Student: The target is a nucleotidyltransferase domain-containing protein from Butyrivibrio, possibly just one domain of it.

Target sequence: MCKLIKVNTNYDSSVMVADYKAEIIRHIISTAKKCPDIDAIMLFGSVLEERCKEKSDIDIVIISKKTVNALSDRKSFNEFMKDLYLLDFAQEYDFLYFKSIDEIYQKKEKAPICKELAEKGQIIYKRQAA

Starting antibody Fv: VH: EVQLVESGGGLIQPGGSLRLSCAASGLTFFNQRLSWVRQAPGKGLEWVSVIRGGGSTYYADSVKGRFTISRDNSKNTLYLQMNSLRAEDTAVYYCARLSKYLDSWGQGTLVTVSS VL: DIQMTQSPSSLSASVGDRVTITCQASQDIDDDLNWYQQKPGKAPKLLIYDADRLQTGVPSRFSGSGSGTDFTFTISSLQPEDIATYYCQQDEEYPWTFGQGTRLEIK

Modelled complex:
Amino acid sequence: MCKLIKVNTNYDSSVMVADYKAEIIRHIISTAKKCPDIDAIMLFGSVLEERCKEKSDIDIVIISKKTVNALSDRKSFNEFMKDLYLLDFAQEYDFLYFKSIDEIYQKKEKAPICKELAEKGQIIYKRQAA
Amino acid sequence: EVQLVESGGGLIQPGGSLRLSCAASGLTFFNQRLSWVRQAPGKGLEWVSVIRGGGSTYYADSVKGRFTISRDNSKNTLYLQMNSLRAEDTAVYYCARLSKYLDSWGQGTLVTVSS
Amino acid sequence: DIQMTQSPSSLSASVGDRVTITCQASQDIDDDLNWYQQKPGKAPKLLIYDADRLQTGVPSRFSGSGSGTDFTFTISSLQPEDIATYYCQQDEEYPWTFGQGTRLEIK
């Protein structure tokens, strides 16, 4: 069992996350600011729960209007992804991609993952207007 | 919705090579942890290999040194290069996203290694 | 490598019966144990993850329990569509390994 600790988001809010992952999550928030194609980031799964282990994956949603193929061509997005692994090369992630938060809610009755995201997901980063 | 489609299976002689492909739609494999799992006829499941989001790869001992997993994110395609094939490699090969949230498997492609 | 041993290797039961399958790991795997269902001619499907967590969309008659080395999978009231082979699988460490499977038939 781990402890849940508070991490401040970039939009005047906070999220309770597993203590094992708090530093990585703070880093994710700070590096997301450098990637203009990321509109928001949401966490879900064990990283939000006391069952999280040091070896647990970080289950993470990337919100972007660009398709994943278009994102893979973006220099700033590739730097963001590399930065995730340079901080801890042993850390595994389970990435999900959606166009918007609204897409998640529109699909929650059709897709079990969207239901989980709508009920339990926590947004840690929102792109602020310039 | 997610679809995974394997291809490249067939009949090959021992010592030969094949490359399996897995094309994805509805869900992207970009930096996902992706696996190959095989099932010999009438037998159980055997995990074969994984490629992690960061590019690290792991293999079952039975295939290490002979098989290579890779992916092309721009084509949303996972590969398994199989060299030095043996009769015991005969199986249906599945590509799979072994995720607690998006558990997804292809239909499988049959590889038969026989003289 | 972690060996996963299932019991029984096959079993036959009637509709409405309670069915229990066990899985034993060769070393402590905490709760890193998944259960898959494979119907004839189909790819496997995840039913239970982390030993006791039901995958969304899976009927509540399926359940799992255990931690460490001893795990149990239960169908509380067997239905005709539950004809399948069931596999446990550990994801504690690479190489990931499956149990040998349990073939379930309806009398």

Tutor: All structures and binding effects here come from computed models of the complex, not from measurements.

Student: Numbering each chain sequentially, with H: for heavy, L: for light and no prefix for the target, what does H:L102N do?

Tutor: Predicted affinity stays about level. The CDR-H3 leucine packs against L96 and I113, whereas asparagine only grazes F95 and L96. The pose shifts, with contacts gained and lost around CDR-H1. The parent sequence stays.

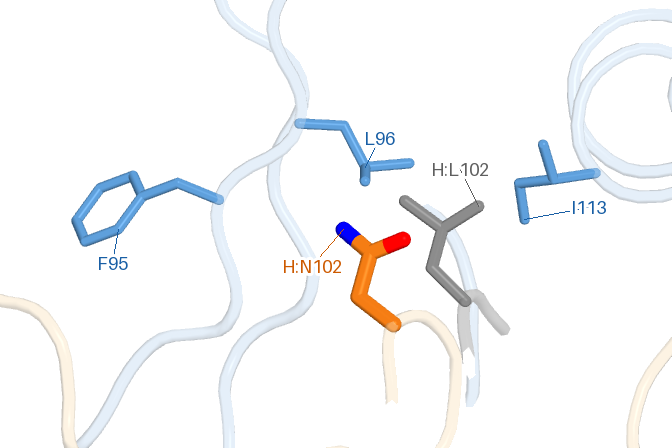
H:L102N near F95, L96 and I113, with the old side chain gray, the new one orange and target residues blue. Only one of the repeated predictions is pictured each time, with dashes for its possible hydrogen bonds; the text goes by what most predictions agree on, which may be fewer bonds.

Student: What about H:G53V in CDR-H2?

Tutor: It is predicted to impair binding, so it is dropped. Valine rests against Y85, which glycine hardly reaches, but the pose moves and CDR-H1 loses contacts with V68, F95 and Y97. The branched side chain may be awkward here.

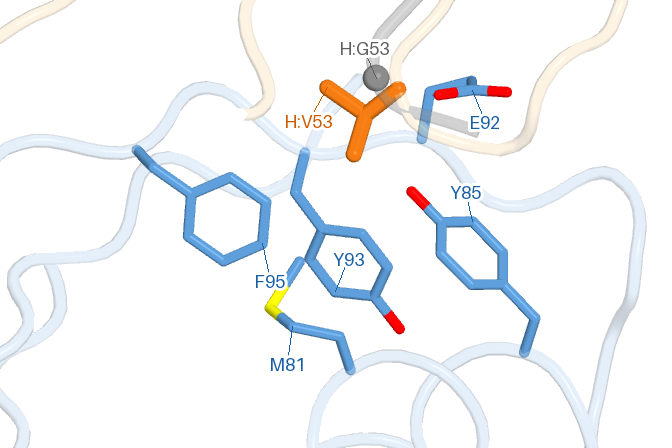
H:G53V with Y85, E92, Y93 and F95.

Student: And H:T28F/H:G53A/H:S99T/H:Y101K together?

Tutor: The modelled interface is about as good as before, and none is kept. H:F28 extends from V68 to S72, F77 and Y97, and H:A53 meets F95. H:T99 trades a hydrogen bond to D94 for packing. H:K101 gives up G45, D59 and I113 but keeps F44 and forms a salt bridge with E116. Gains and losses may cancel.

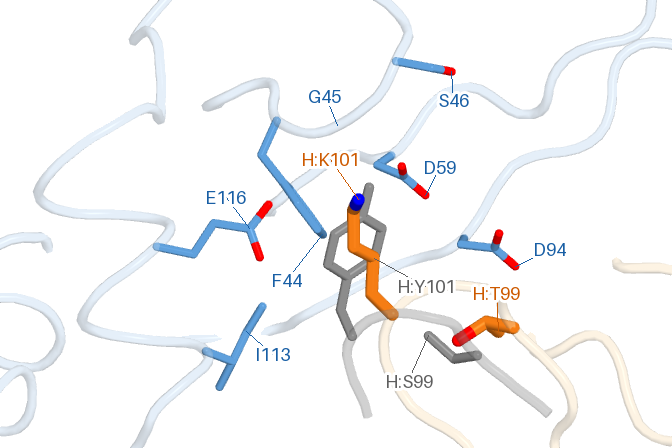
H:Y101K and H:S99T with F44, D59, D94, I113 and E116.

Student: How does H:G53S fare?

Tutor: Predicted affinity increases. Where glycine offers little, serine hydrogen-bonds to Y85, E92 and the backbone of Y93. A small hydroxyl group seems to suit these polar partners. This becomes the parent sequence.

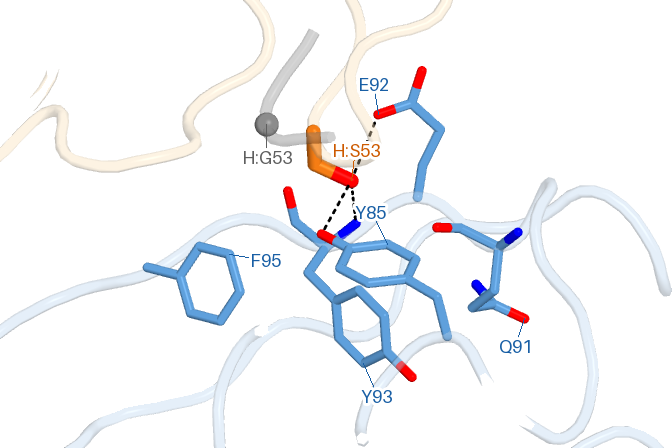
H:G53S with Y85, E92 and Y93.

Student: What happens with L:D31E in CDR-L1?

Tutor: The modelled interface deteriorates, so aspartate stays. Its salt bridge to K53 is lost, and glutamate finds no stable partner. L:E92 picks up K53, but several CDR-H1 contacts disappear. With the charge unchanged, side-chain length probably matters.

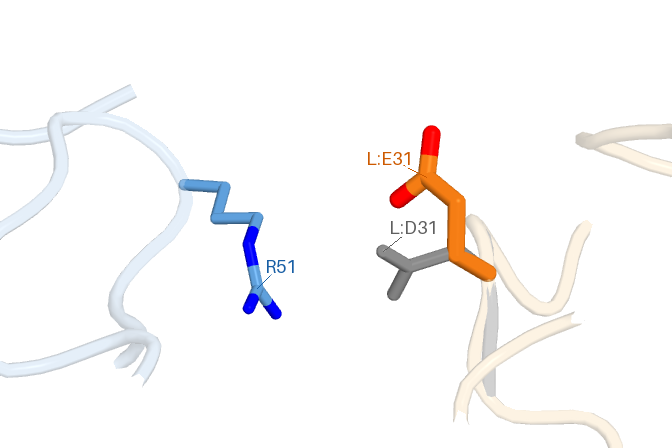
L:D31E near R51, with the old binder overlaid on the new pose.

Student: What does H:Y101D do in CDR-H3?

Tutor: This design is far less likely to bind, by the model, and is discarded. Tyrosine lies against F44, G45, D59 and I113. With aspartate there is no reliable pose, so I can only infer that a short acid fills the site poorly and is repelled by D59 and E116.

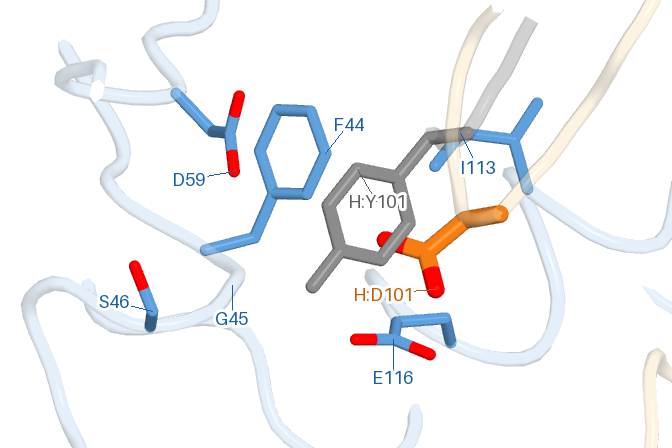
H:Y101D with F44, G45, D59, I113 and E116.

Student: And H:R52Y in CDR-H2?

Tutor: Predicted affinity decreases sharply, so arginine remains. It forms a salt bridge with E92 and a hydrogen bond to the A90 backbone. The tyrosine variant cannot be placed with confidence, plausibly because a neutral ring cannot replace that charge pair.

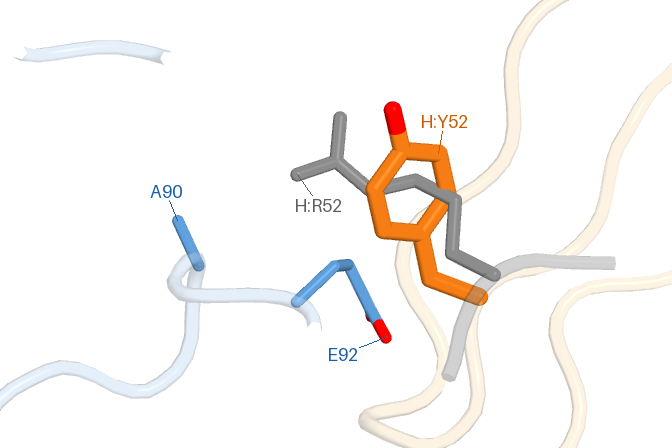
H:R52Y with A90 and E92.

Student: What comes of H:L102W?

Tutor: It is predicted to impair binding and is not kept. Tryptophan touches L96 and I113 just as leucine does, while hydrogen bonds from H:F30 to Y97 and from the H:S53 backbone to Y85 vanish. Its bulk may disturb the fit elsewhere.

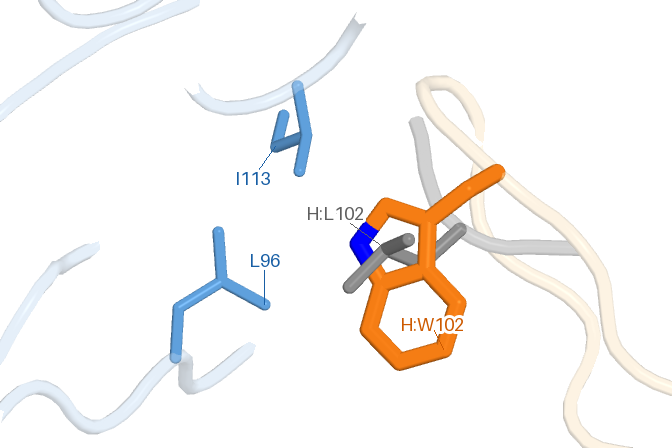
H:L102W with L96 and I113.

Student: How about H:Q32Y/H:S53D/H:G54Y/L:D31P?

Tutor: The modelled interface deteriorates greatly, and the set is rejected. H:Y32 loses glutamine's hydrogen bond to the F95 backbone, H:D53 replaces serine's hydrogen bonds with packing against F95, and L:P31 loses the K53 salt bridge. H:Y54 does reach M81, K82 and Y85, in a shifted pose. No single change can be blamed.

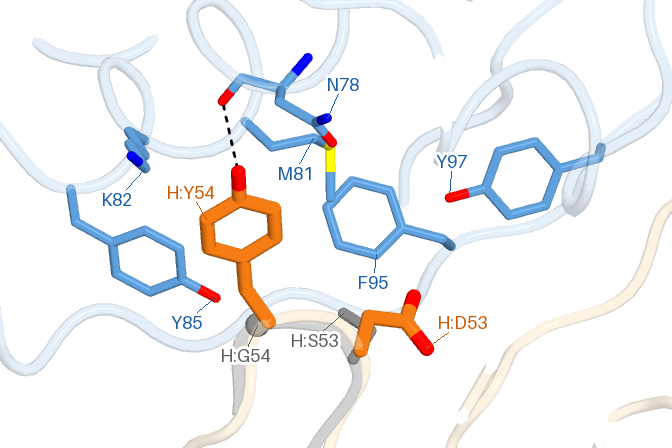
H:S53D and H:G54Y with M81, K82, Y85 and F95, the old binder overlaid on the new pose.

Student: What about H:G54N?

Tutor: The design is more likely to bind, by the model. Glycine only brushes Y85, while asparagine nestles against Y85 and F89 and hydrogen-bonds to the F89 backbone. Its amide appears well matched to this target loop, and it joins the parent sequence.

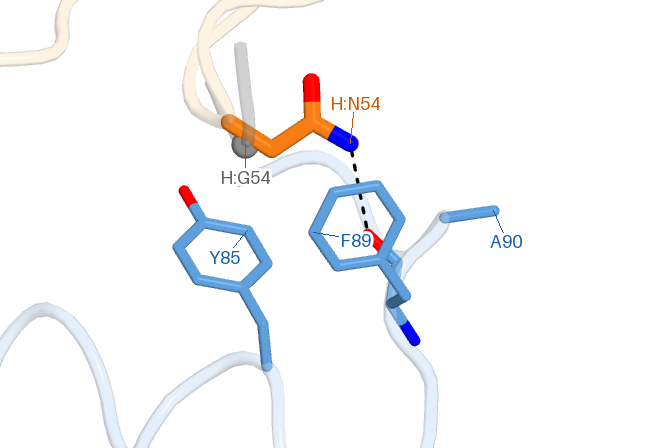
H:G54N with Y85, F89 and A90.

Student: And H:T28S/H:S53G/H:Y58V/L:E93S?

Tutor: Predicted affinity increases, and all four are carried forward. H:S28 keeps V68 but loses Y97, and H:G53 gives up serine's hydrogen bonds. H:58 and L:93 make no lasting target contact before or after. Elsewhere, H:R33 gains a salt bridge and L:Y94 a hydrogen bond, both with E92. That may compensate, but the contacts do not reveal which change helps.

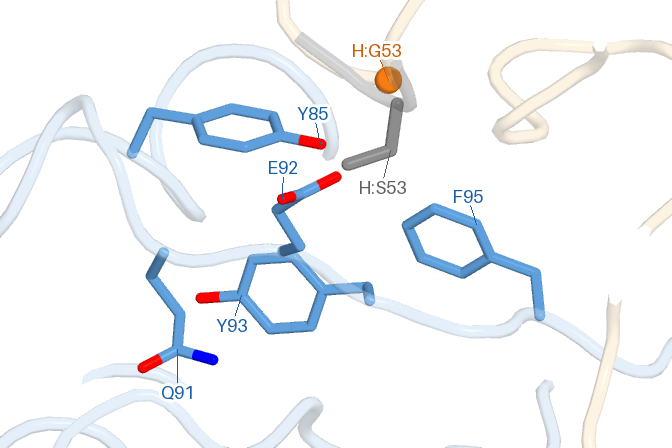
H:S53G with Y85, E92 and Y93.

Student: What follows from H:F30Y/H:Q32I/H:L102I/L:Y94M?

Tutor: Together they are predicted to impair binding severely, so the parent sequence stands. H:Y30 keeps phenylalanine's packing and adds a hydrogen bond to N78, and H:I102 still meets L96. However, H:I32 loses the hydrogen bond to the F95 backbone, and L:M94 loses the one to E92. These polar losses are plausible causes, though neither is isolated.

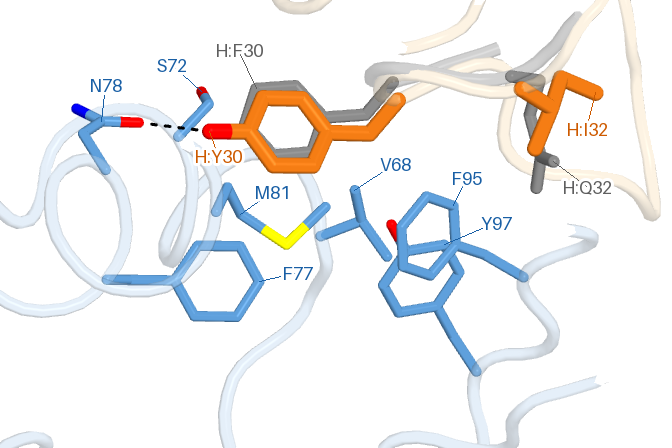
H:F30Y and H:Q32I with V68, S72, F77, N78, M81 and F95.

Student: What does H:Y101M do?

Tutor: Predicted affinity is essentially unchanged, and tyrosine stays. Methionine keeps F44 and exchanges D59 and I113 for E116, while the D94 salt bridge passes from H:R97 to H:R33. A ring is apparently not essential here.

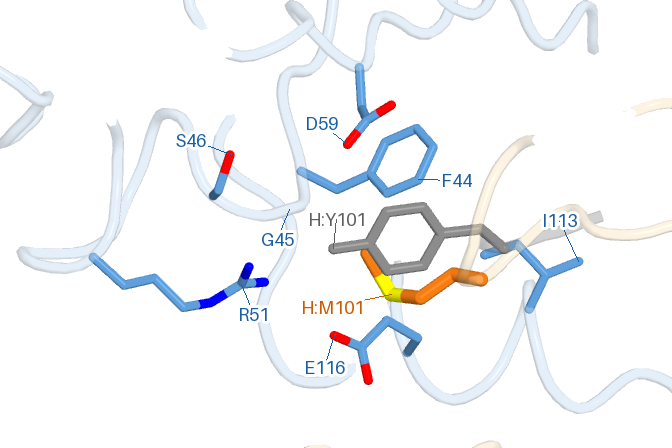
H:Y101M with F44, D59, I113 and E116.

Student: And H:Y101F?

Tutor: The design is about as likely to bind, by the model, so the parent sequence holds. Phenylalanine retains F44, D59 and I113 and adds G45 and E116. Tyrosine's hydroxyl seems to contribute little.

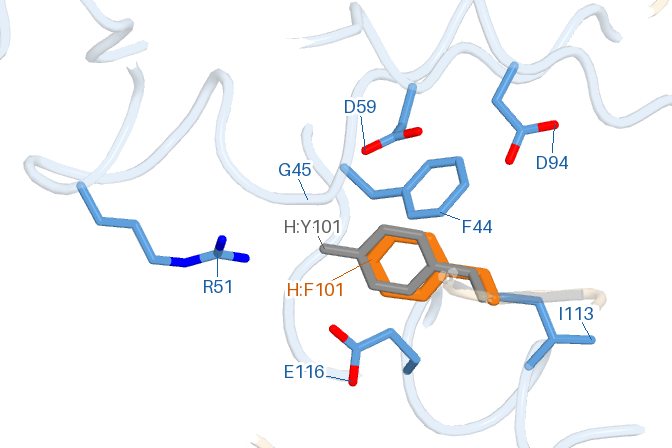
H:Y101F with F44, G45, D59, I113 and E116.

Student: How does H:F30W fare in CDR-H1?

Tutor: The modelled interface deteriorates, so phenylalanine is retained. It sits among V68, S72, F77 and M81, whereas tryptophan leaves V68 and reaches N78. The larger ring probably fits this helical patch less well.

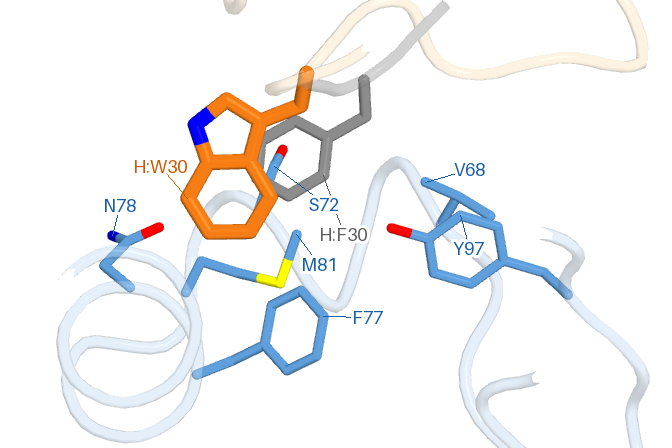
H:F30W with V68, S72, F77, N78 and M81.

Student: What about H:Y101F/L:Y49L/L:R53P/L:Y94N?

Tutor: Predicted affinity decreases steeply, and the set is dropped. H:F101 packs as it does alone, where it is neutral, which points to the light-chain changes. L:P53 loses arginine's salt bridge to E49 and its packing against R51, L:N94 loses tyrosine's bond to E92, and the bridge from L:D50 to R51 breaks too. Framework position L:49 has no stable target contact either way. I cannot separate their effects.

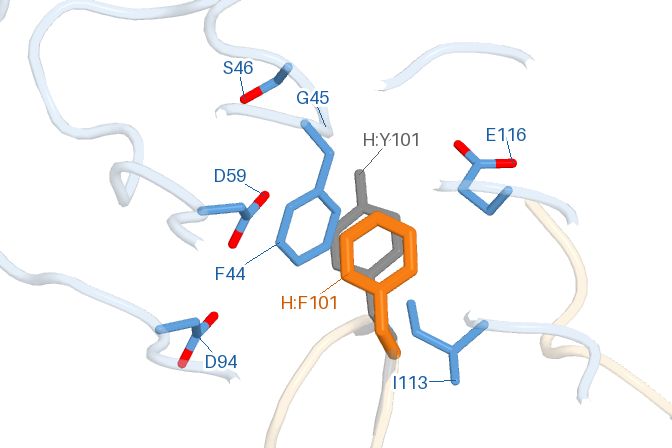
H:Y101F with F44, G45, D59, I113 and E116.

Student: Which design is best overall?

Tutor: The one carrying H:T28S/H:G54N/H:Y58V/L:E93S relative to the start, with H:53 back at glycine. Its modelled interface is confident and greatly improved.

Final sequence: VH: EVQLVESGGGLIQPGGSLRLSCAASGLSFFNQRLSWVRQAPGKGLEWVSVIRGNGSTVYADSVKGRFTISRDNSKNTLYLQMNSLRAEDTAVYYCARLSKYLDSWGQGTLVTVSS VL: DIQMTQSPSSLSASVGDRVTITCQASQDIDDDLNWYQQKPGKAPKLLIYDADRLQTGVPSRFSGSGSGTDFTFTISSLQPEDIATYYCQQDESYPWTFGQGTRLEIK

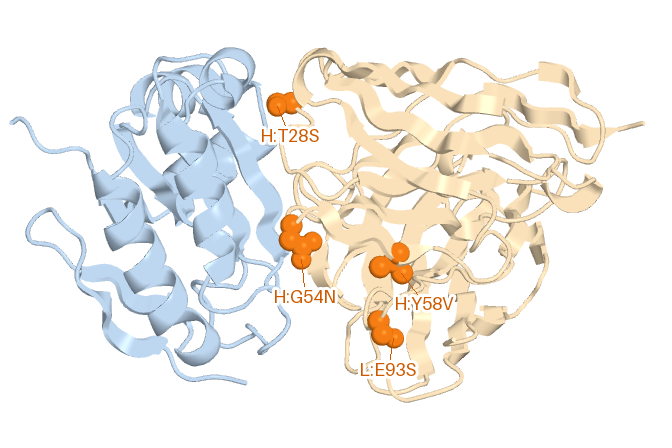
The final complex, with the target pale blue, the binder pale orange and side chains that differ from the start as orange spheres.

Student: So what does this target want from a binder?

Tutor: The predictions favor matched charges: H:R33 and H:R52 at E92, H:R97 at D94, and light-chain acids facing R51, K53 and K55, with aspartate preferred at L:31. They favor hydrogen bonds from H:N54 to the F89 backbone and, on evidence from combined changes, from H:Q32 to the F95 backbone and L:Y94 to E92.

For packing, they favor phenylalanine at H:30 and tyrosine, phenylalanine or methionine at H:101, against F44. H:53 does best as glycine or serine. They disfavor valine there, tryptophan at H:30 or H:102, aspartate at H:101, and tyrosine in place of H:R52.